The binder, a nanobody, covered a largely polar surface of histone H1 from Agaricomycetidae. Two helical stretches and neighbouring loops formed the site, where lysines and acidic residues surrounded a few nonpolar side chains.

Target sequence: MTAPKKNSATTSKAKTTSGKSHAASHPSWIDMIKECIASHPDDARTGVSRPAIKKFVESKYKIDVNASTNSQLNRAITSGSEKKIFVLPKGPSGKVKLAPKVSHDAAKEVSR

Starting binder sequence: QVQLVESGGGLVQPGGSLRLSCAASGFTYSLLSMGWYRQAPGKQRELVARFNVIGIIKYADSVKGRFTISGDNAKNTVYLQMNSLKPEDTAVYYCNAIFWVSTPNYPYENYWGQGTQVTVSS

Structure prediction before any mutation:
Amino acid sequence: MTAPKKNSATTSKAKTTSGKSHAASHPSWIDMIKECIASHPDDARTGVSRPAIKKFVESKYKIDVNASTNSQLNRAITSGSEKKIFVLPKGPSGKVKLAPKVSHDAAKEVSR
Amino acid sequence: QVQLVESGGGLVQPGGSLRLSCAASGFTYSLLSMGWYRQAPGKQRELVARFNVIGIIKYADSVKGRFTISGDNAKNTVYLQMNSLKPEDTAVYYCNAIFWVSTPNYPYENYWGQGTQVTVSS
Repeated sequence: MTAPKKNSATTSKAKTTSGKSHAASHPSWIDMIKECIASHPDDARTGVSRPAIKKFVESKYKIDVNASTNSQLNRAITSGSEKKIFVLPKGPSGKVKLAPKVSHDAAKEVSR
Repeated sequence: QVQLVESGGGLVQPGGSLRLSCAASGFTYSLLSMGWYRQAPGKQRELVARFNVIGIIKYADSVKGRFTISGDNAKNTVYLQMNSLKPEDTAVYYCNAIFWVSTPNYPYENYWGQGTQVTVSS
């Protein structure tokens, strides 16, 4: 079957908004930061930098880096740190790493 | 569901070459990183080489210049070309893959192959 949709409106570009990047099309900022850290296992001990996180979301999720997204990133880092999801070993402006894994896996290390 | 299928290990003389392959299947998840680790008897498992989804590659210092990792993220396959092999490279080599799994508890999963023995002996 031919797909009738098409291309008519091509042109333009315009579509800058077609996807206004619907928030539904990417995970939360906390989850994107987790994903970035997980994809840099060599940096797991020292953490990943904010520029590395921005490059990751820009590359994978096509999110433009601007003042608004910088604010969202910083808020997510702060919120994730307060929730003990992230650790910033060198302080609030430093690199971001995942907090130590909570051991509520069935294997529990705290069984005693 | 995810399976890592390794091949290419074996016995070789010092100075020889081997090429390891690892294919991940079961694409329910997005690949974040693939690579190779090794473990010699009595030692801890150590990184040999790995790459990630945005193209960053890392090698252990002891293999730089001799080993080359390559791969195709679209095919979830990684290769390790090992040249100028030395007895100290003798180890079990493990393929590792990290996938993003959108679950609340464990947003990523770490998978290991069964290991393939590489023995370099004169």

Residues were numbered sequentially along each chain, without an antibody scheme. In the starting design, the binder's CDR1 loop lay against target Glu35, Ala38 and Ser39. CDR2 reached target Ser39, Pro41, Asp42, Phe56 and Ser59, while CDR3 covered Lys34, Glu35, Ala38, Pro41, Leu98 and Lys101. All structures and binding effects described here were computed rather than measured, and remain predictions however plausible they seem. Each mutant was made from the working design, the best one up to that point, and compared with it.

## Mutant 1

Lys58Tyr + Trp100Phe gave a predicted loss, and the mutant could not be placed reliably on the target. Binder Lys58 had rested against target Asp42, and Trp100 against target Lys34 and Glu35. A smaller ring at position 100 may have covered that helix less well, but neither substitution was tested alone.

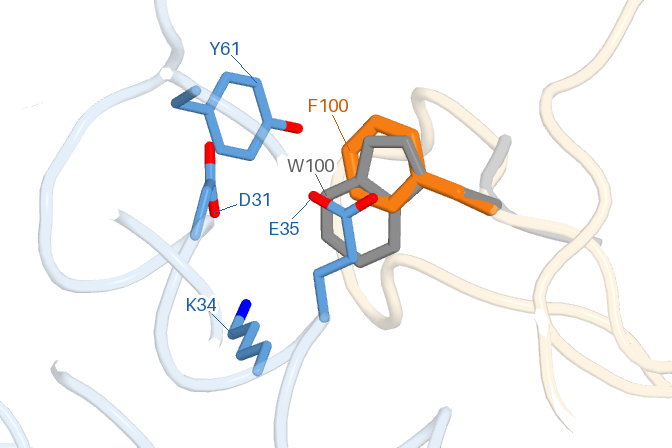
Trp100Phe overlaid on the earlier pose, with the old side chain gray, the new one orange, and target Asp31, Lys34, Glu35 and Tyr61 blue. Dashes in these pictures mark polar contacts in a single prediction; the description keeps to bonds found in a majority of the models.

## Mutant 2

For Ile56Lys + Lys58Ala, the predicted effect was neutral, and the starting design was retained. The binder shifted, but its Lys56 only grazed target His40, as isoleucine had. Ala58 gave up the contact with target Asp42, suggesting that this contact was dispensable here.

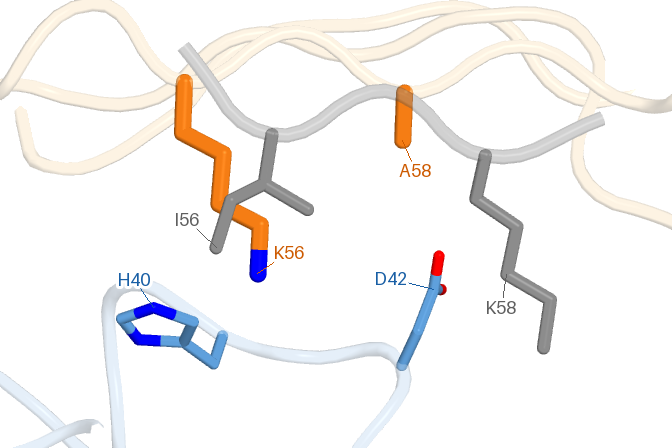
Ile56Lys + Lys58Ala beside target His40 and Asp42.

## Mutant 3

Ile56Glu + Ile98Val produced a large predicted gain and became the working design. Where binder Ile56 had only brushed target His40, Glu56 formed a hydrogen bond to it in a shifted pose, and also packed against target Lys55 and made a salt bridge with it. Binder Val98 kept the contact with target Pro41. A carboxylate suits a neighbouring histidine and lysine, making Glu56 the likelier contributor, although its effect was not isolated.

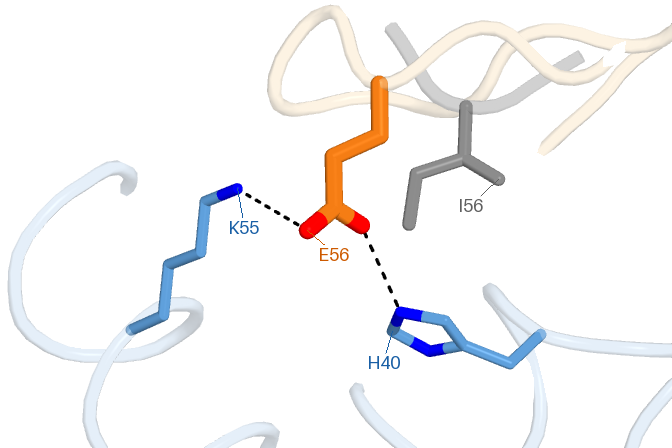
Ile56Glu with target His40 and Lys55.

## Mutant 4

Asn105Asp + Tyr106Arg left the modelled interface about as good as before and was not kept. Binder position 105 had no stable target contact with either side chain. Arg106 lost only the tyrosine's faint contact with target Lys101, so little appeared to be at stake.

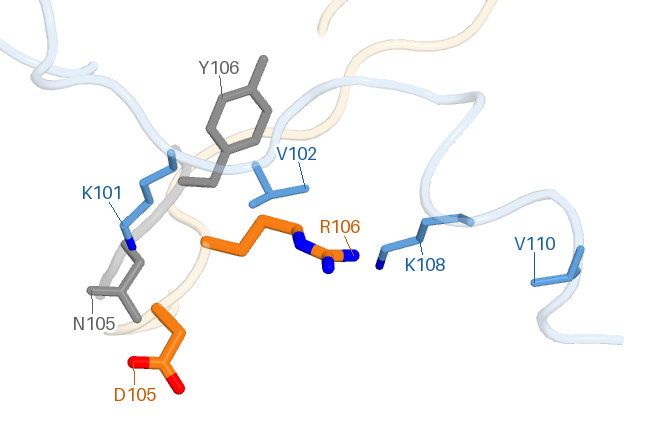
Asn105Asp + Tyr106Arg near target Lys101, Val102, Lys108 and Val110.

## Mutant 5

With Leu32Arg + Pro107Thr, the modelled interface deteriorated sharply, and no dependable pose emerged. Binder Leu32 had nestled against target Glu35, Ala38 and Ser39, and Pro107 against target Lys34. A long, charged arginine may have fitted the leucine's site poorly despite the nearby glutamate, though removing proline could also have altered CDR3.

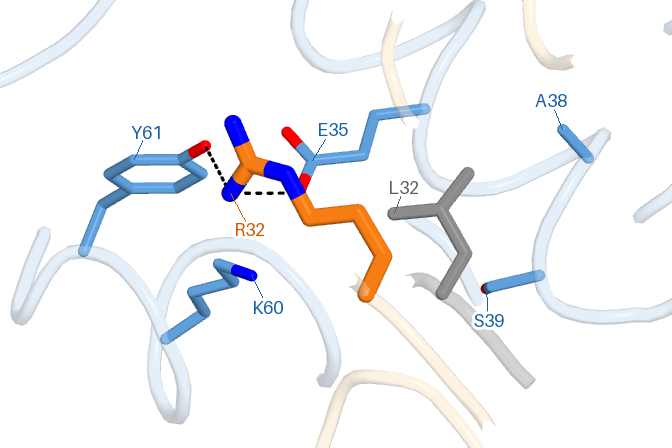
Leu32Arg among target Glu35, Ala38, Ser39 and Lys60.

## Mutant 6

The predicted effect of Val53Asp + Glu56Gln was strongly negative, leaving the binding geometry uncertain. Binder Val53 had lain against target Phe56 and Lys60, and aspartate is a poor partner for an aromatic face. Neutral glutamine could not preserve the salt bridge from binder Glu56 to target Lys55. Either change could have been costly.

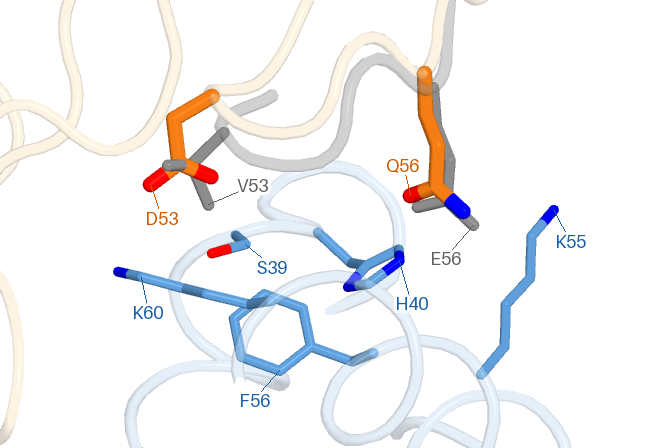
Val53Asp + Glu56Gln overlaid on the earlier pose, with target His40, Lys55, Phe56 and Lys60.

## Mutant 7

Tyr29Asn + Glu56Asp resulted in a predicted loss. Binder position 29 had no lasting contact before or after, and Asp56 retained both the hydrogen bond to target His40 and the salt bridge to Lys55. The pose moved, perhaps to accommodate the shorter acid, and binder Asn52 gained a hydrogen bond to His40. These contacts did not explain the loss.

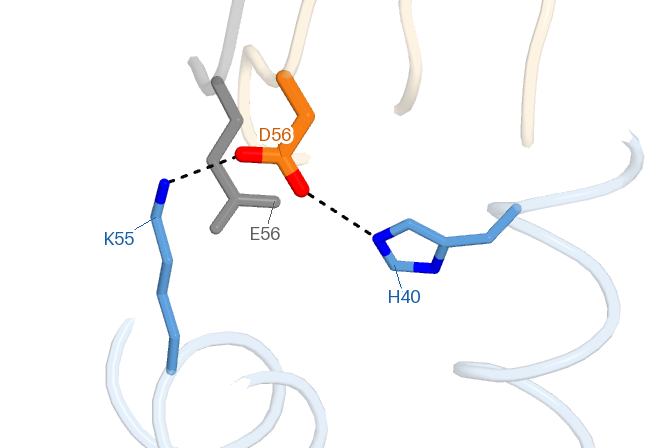
Glu56Asp with target His40 and Lys55.

## Mutant 8

The modelled interface deteriorated with Ile54Val + Tyr106Arg. In an altered pose, binder Val54 still met target Phe56, Ser59 and Lys60, while Arg106 lost the light contact with target Lys101. Because Tyr106Arg had been tolerated in mutant 4, thinner packing by the smaller valine was a plausible but unproven cause.

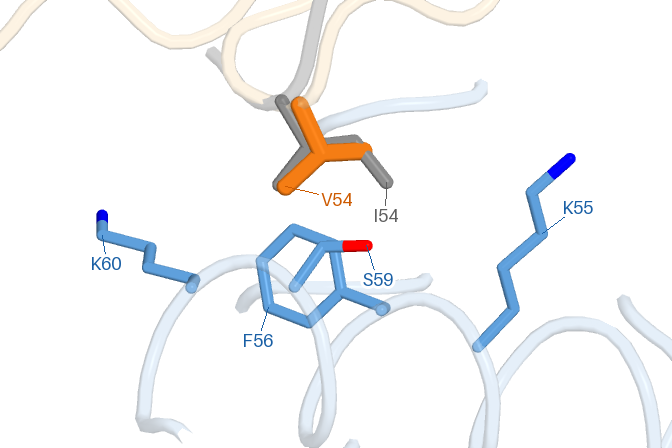
Ile54Val beside target Lys55, Phe56, Ser59 and Lys60.

## Mutant 9

Val101Arg + Asn105Leu brought no clear predicted change and was set aside. The binder moved, but neither valine nor arginine at its position 101 engaged the target steadily. Leu105 acquired only a glancing contact with target Lys101, apparently too little to matter.

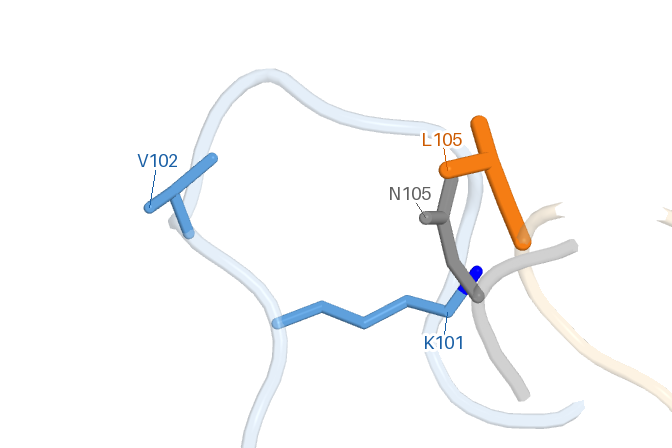
Asn105Leu near target Lys101 and Val102.

## Mutant 10

Asn52His + Val98Phe caused a large predicted loss, with no trustworthy placement of the binder. Its Asn52 had packed against target Ser39 and hydrogen-bonded to that residue's backbone, while Val98 had touched target Pro41. Both substitutions put rings where compact side chains had been, which may have crowded the interface.

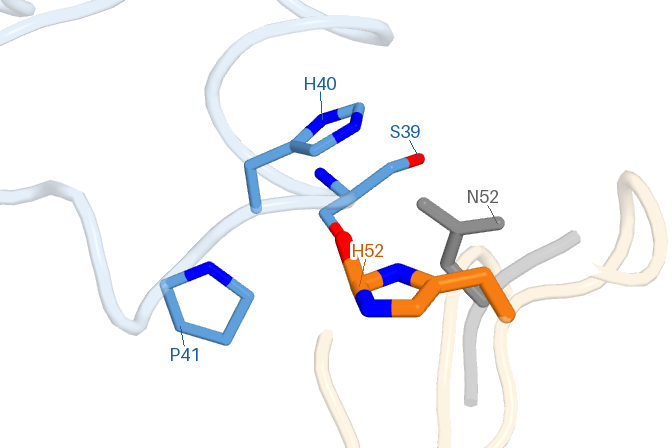
Asn52His with target Ser39, His40 and Pro41.

## Mutant 11

For Ser33Ala + Arg50Glu, the predicted effect was strongly negative and the pose unresolved. Binder Ser33 had only skimmed target Ser39 and Pro41, whereas Arg50 had packed against Pro41 and formed a salt bridge with target Asp42. Reversing that charge probably introduced repulsion, although a contribution from Ser33Ala could not be excluded.

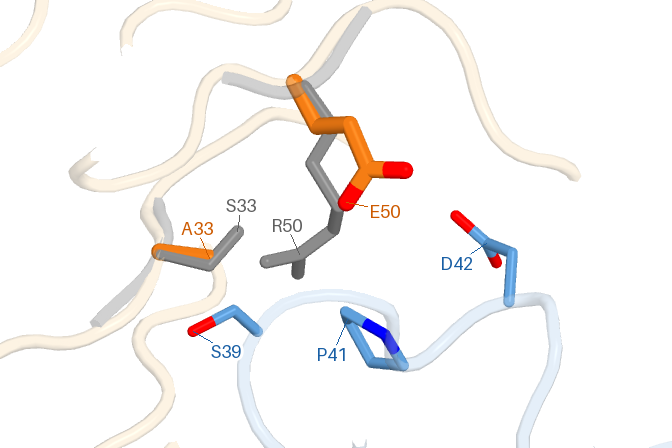
Ser33Ala + Arg50Glu overlaid on the earlier pose, with target Ser39, Pro41 and Asp42.

## Mutant 12

Tyr29Val + Leu32Met made the modelled interface deteriorate greatly, and no reliable arrangement was found. Flexible methionine may have matched target Glu35, Ala38 and Ser39 less well than the binder's branched Leu32. Binder Tyr29 had no persistent target contact, but it might have supported CDR1, since both mutants that replaced it fared worse.

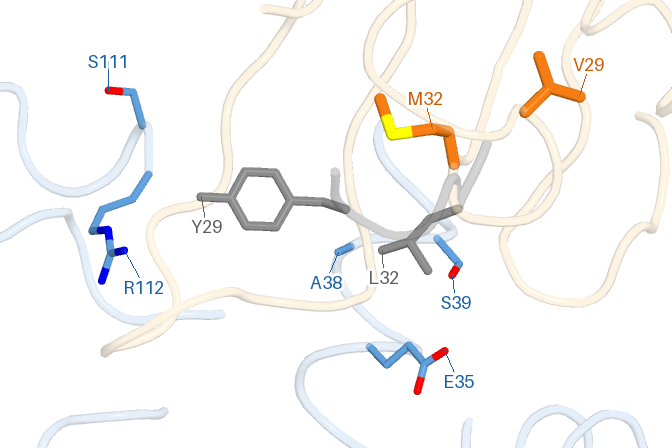
Tyr29Val + Leu32Met overlaid on the earlier pose, with target Glu35, Ala38, Ser39 and Arg112.

## Mutant 13

With Pro107Asp + Asn110Met, the modelled interface improved, and both substitutions joined the working design. Binder Asp107 traded the proline's packing against target Lys34 for a faint contact with target Lys101. Binder Met110 brushed target Pro41, where asparagine had made no stable contact.

As the pose shifted, binder framework residue Tyr37 came against target Asp42, and binder Tyr106 gained a backbone hydrogen bond to target Lys34. The benefit may therefore have come from repositioning, since the new side chains themselves touched little.

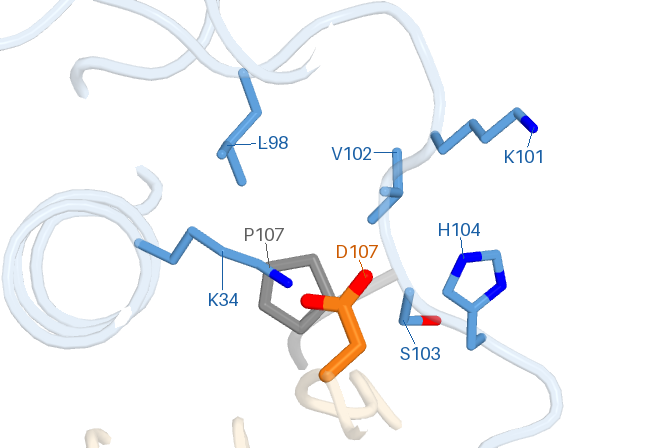
Pro107Asp near target Lys34, Leu98 and Lys101.

## Mutant 14

Asn105Asp + Tyr106Arg, repeated on the new working design, had a neutral predicted effect and was not adopted. Binder Asp105 now grazed target Val110 and Ser111, and Arg106 lay against Val110, but the backbone hydrogen bond to target Lys34 disappeared. In the shifted pose, binder Asp107 packed against Lys34 while approaching the like-charged target Asp31. These changes may have offset one another.

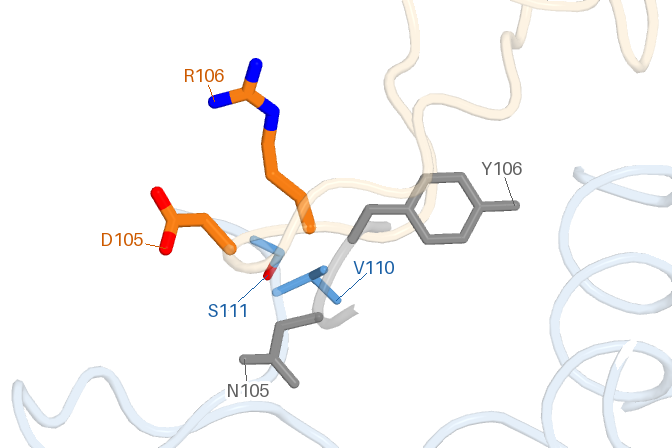
Asn105Asp + Tyr106Arg with target Val110 and Ser111, the earlier binder overlaid on the new pose.

## Mutant 15

Leu32His + Ser33Phe led to a large predicted loss and an uncertain pose. Histidine put a polar ring where binder Leu32 had met target Glu35, Ala38 and Ser39. Phenylalanine added considerable bulk where binder Ser33 had lightly touched target Ser39 and Pro41. Space there may have been too limited for either.

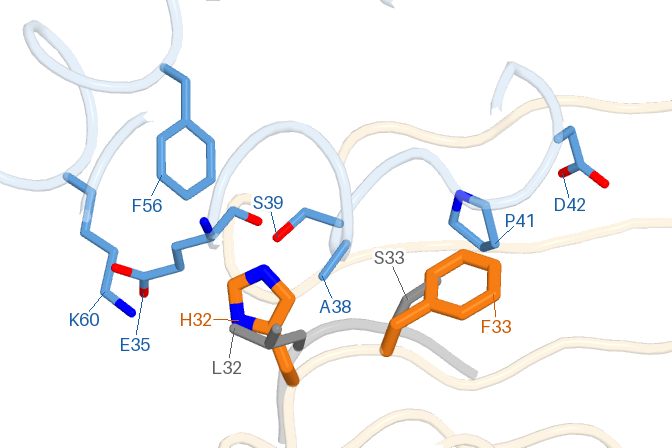
Leu32His + Ser33Phe overlaid on the earlier pose, with target Glu35, Ala38, Ser39 and Pro41.

## Mutant 16

After Ile54Gln + Tyr108Leu, the modelled interface deteriorated severely, and the binder could not be positioned with confidence. Its Ile54 had covered target Phe56, Ser59 and Lys60, and its Tyr108 target Ala38 and Leu98. Adding polarity at one site and removing an aromatic ring at the other may have weakened both patches.

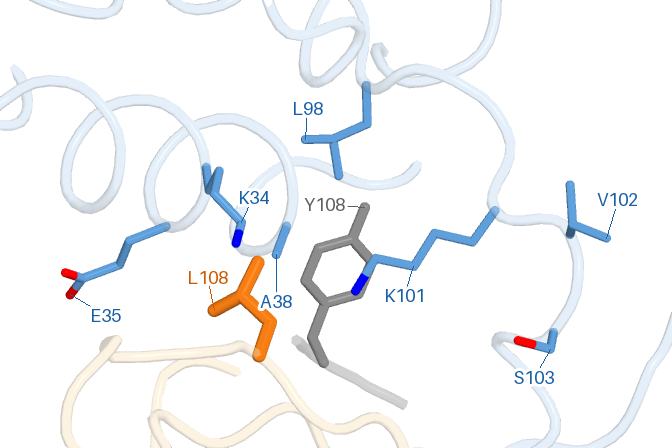
Tyr108Leu among target Lys34, Ala38, Leu98 and Lys101.

## Mutant 17

The predicted effect of Leu32Phe + Arg50Gly was strongly negative, with no convincing pose. Phenylalanine may have been too bulky for the leucine's place against target Glu35, Ala38 and Ser39. Glycine also removed the binder side chain that had rested on target Pro41, so the cause remained ambiguous.

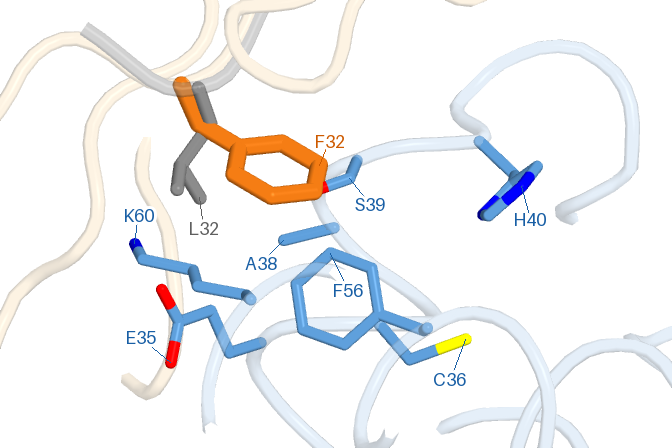
Leu32Phe overlaid on the earlier pose, with target Glu35, Ala38, Ser39 and Phe56.

## Mutant 18

Arg50Lys + Ile54Arg gave a large predicted loss and no well-defined complex. Lysine kept the charge of binder Arg50 but lacked its flat guanidinium group, which may have mattered beside target Pro41. Binder Arg54 put a positive charge where isoleucine had met target Phe56, Ser59 and Lys60, possibly repelling that lysine.

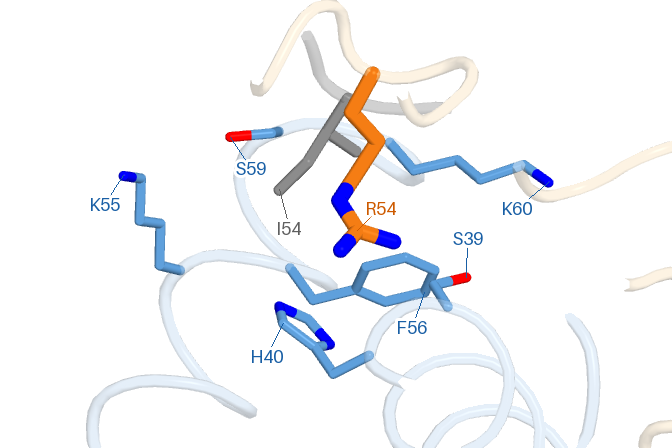
Ile54Arg overlaid on the earlier pose, with target Lys55, Phe56, Ser59 and Lys60.

## The final design

Mutant 13 was the best overall, carrying Ile56Glu + Ile98Val + Pro107Asp + Asn110Met. It showed a large predicted gain over the start, and its interface was modelled with moderate confidence.

Final binder sequence: QVQLVESGGGLVQPGGSLRLSCAASGFTYSLLSMGWYRQAPGKQRELVARFNVIGEIKYADSVKGRFTISGDNAKNTVYLQMNSLKPEDTAVYYCNAVFWVSTPNYDYEMYWGQGTQVTVSS

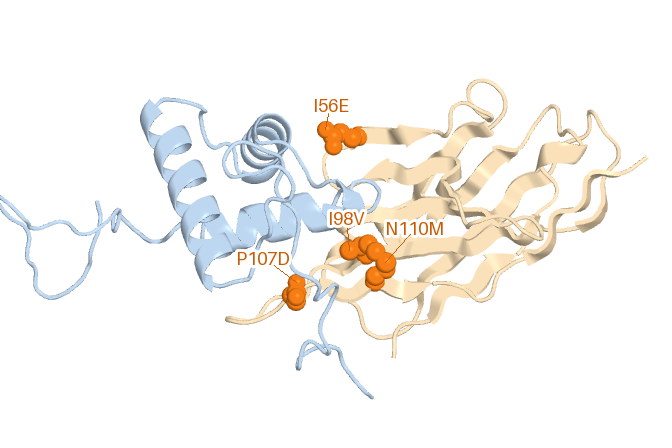
The final complex, with the target pale blue, the binder pale orange and the side chains that differ from the start as orange spheres.

## What the predictions favored

The predictions favored charge complementarity around CDR2, most clearly glutamate at binder position 56, facing target His40 and Lys55. Mutants with glutamine or aspartate there fared worse. In the final model, binder Lys58 also formed a salt bridge with target Asp43, while framework Tyr37 and Leu47 met target Asp42, the tyrosine with a hydrogen bond.

For packing, they favored branched nonpolar side chains: binder Leu32 against target Glu35, Ala38 and Ser39, binder Val53 and Ile54 against target Phe56, and binder Val98 against target Ala38 and Pro41. Binder Arg50 on target Pro41 and Asn52 at the target Ser39 backbone were best retained. So were the binder's aromatics, Trp100 over target Lys34 and Glu35, and Tyr108 over target Ala38 and Leu98.

Binder positions 101, 105 and 106 could be changed without predicted benefit, whereas Asp107 with Met110 was favored. Because substitutions came in pairs, each single-position preference remained an inference. Overall, the predictions favored keeping Leu32 and avoiding rings at binder positions 33, 52 and 98, polar or charged residues at 53 and 54, and an acid at 50 beside target Asp42.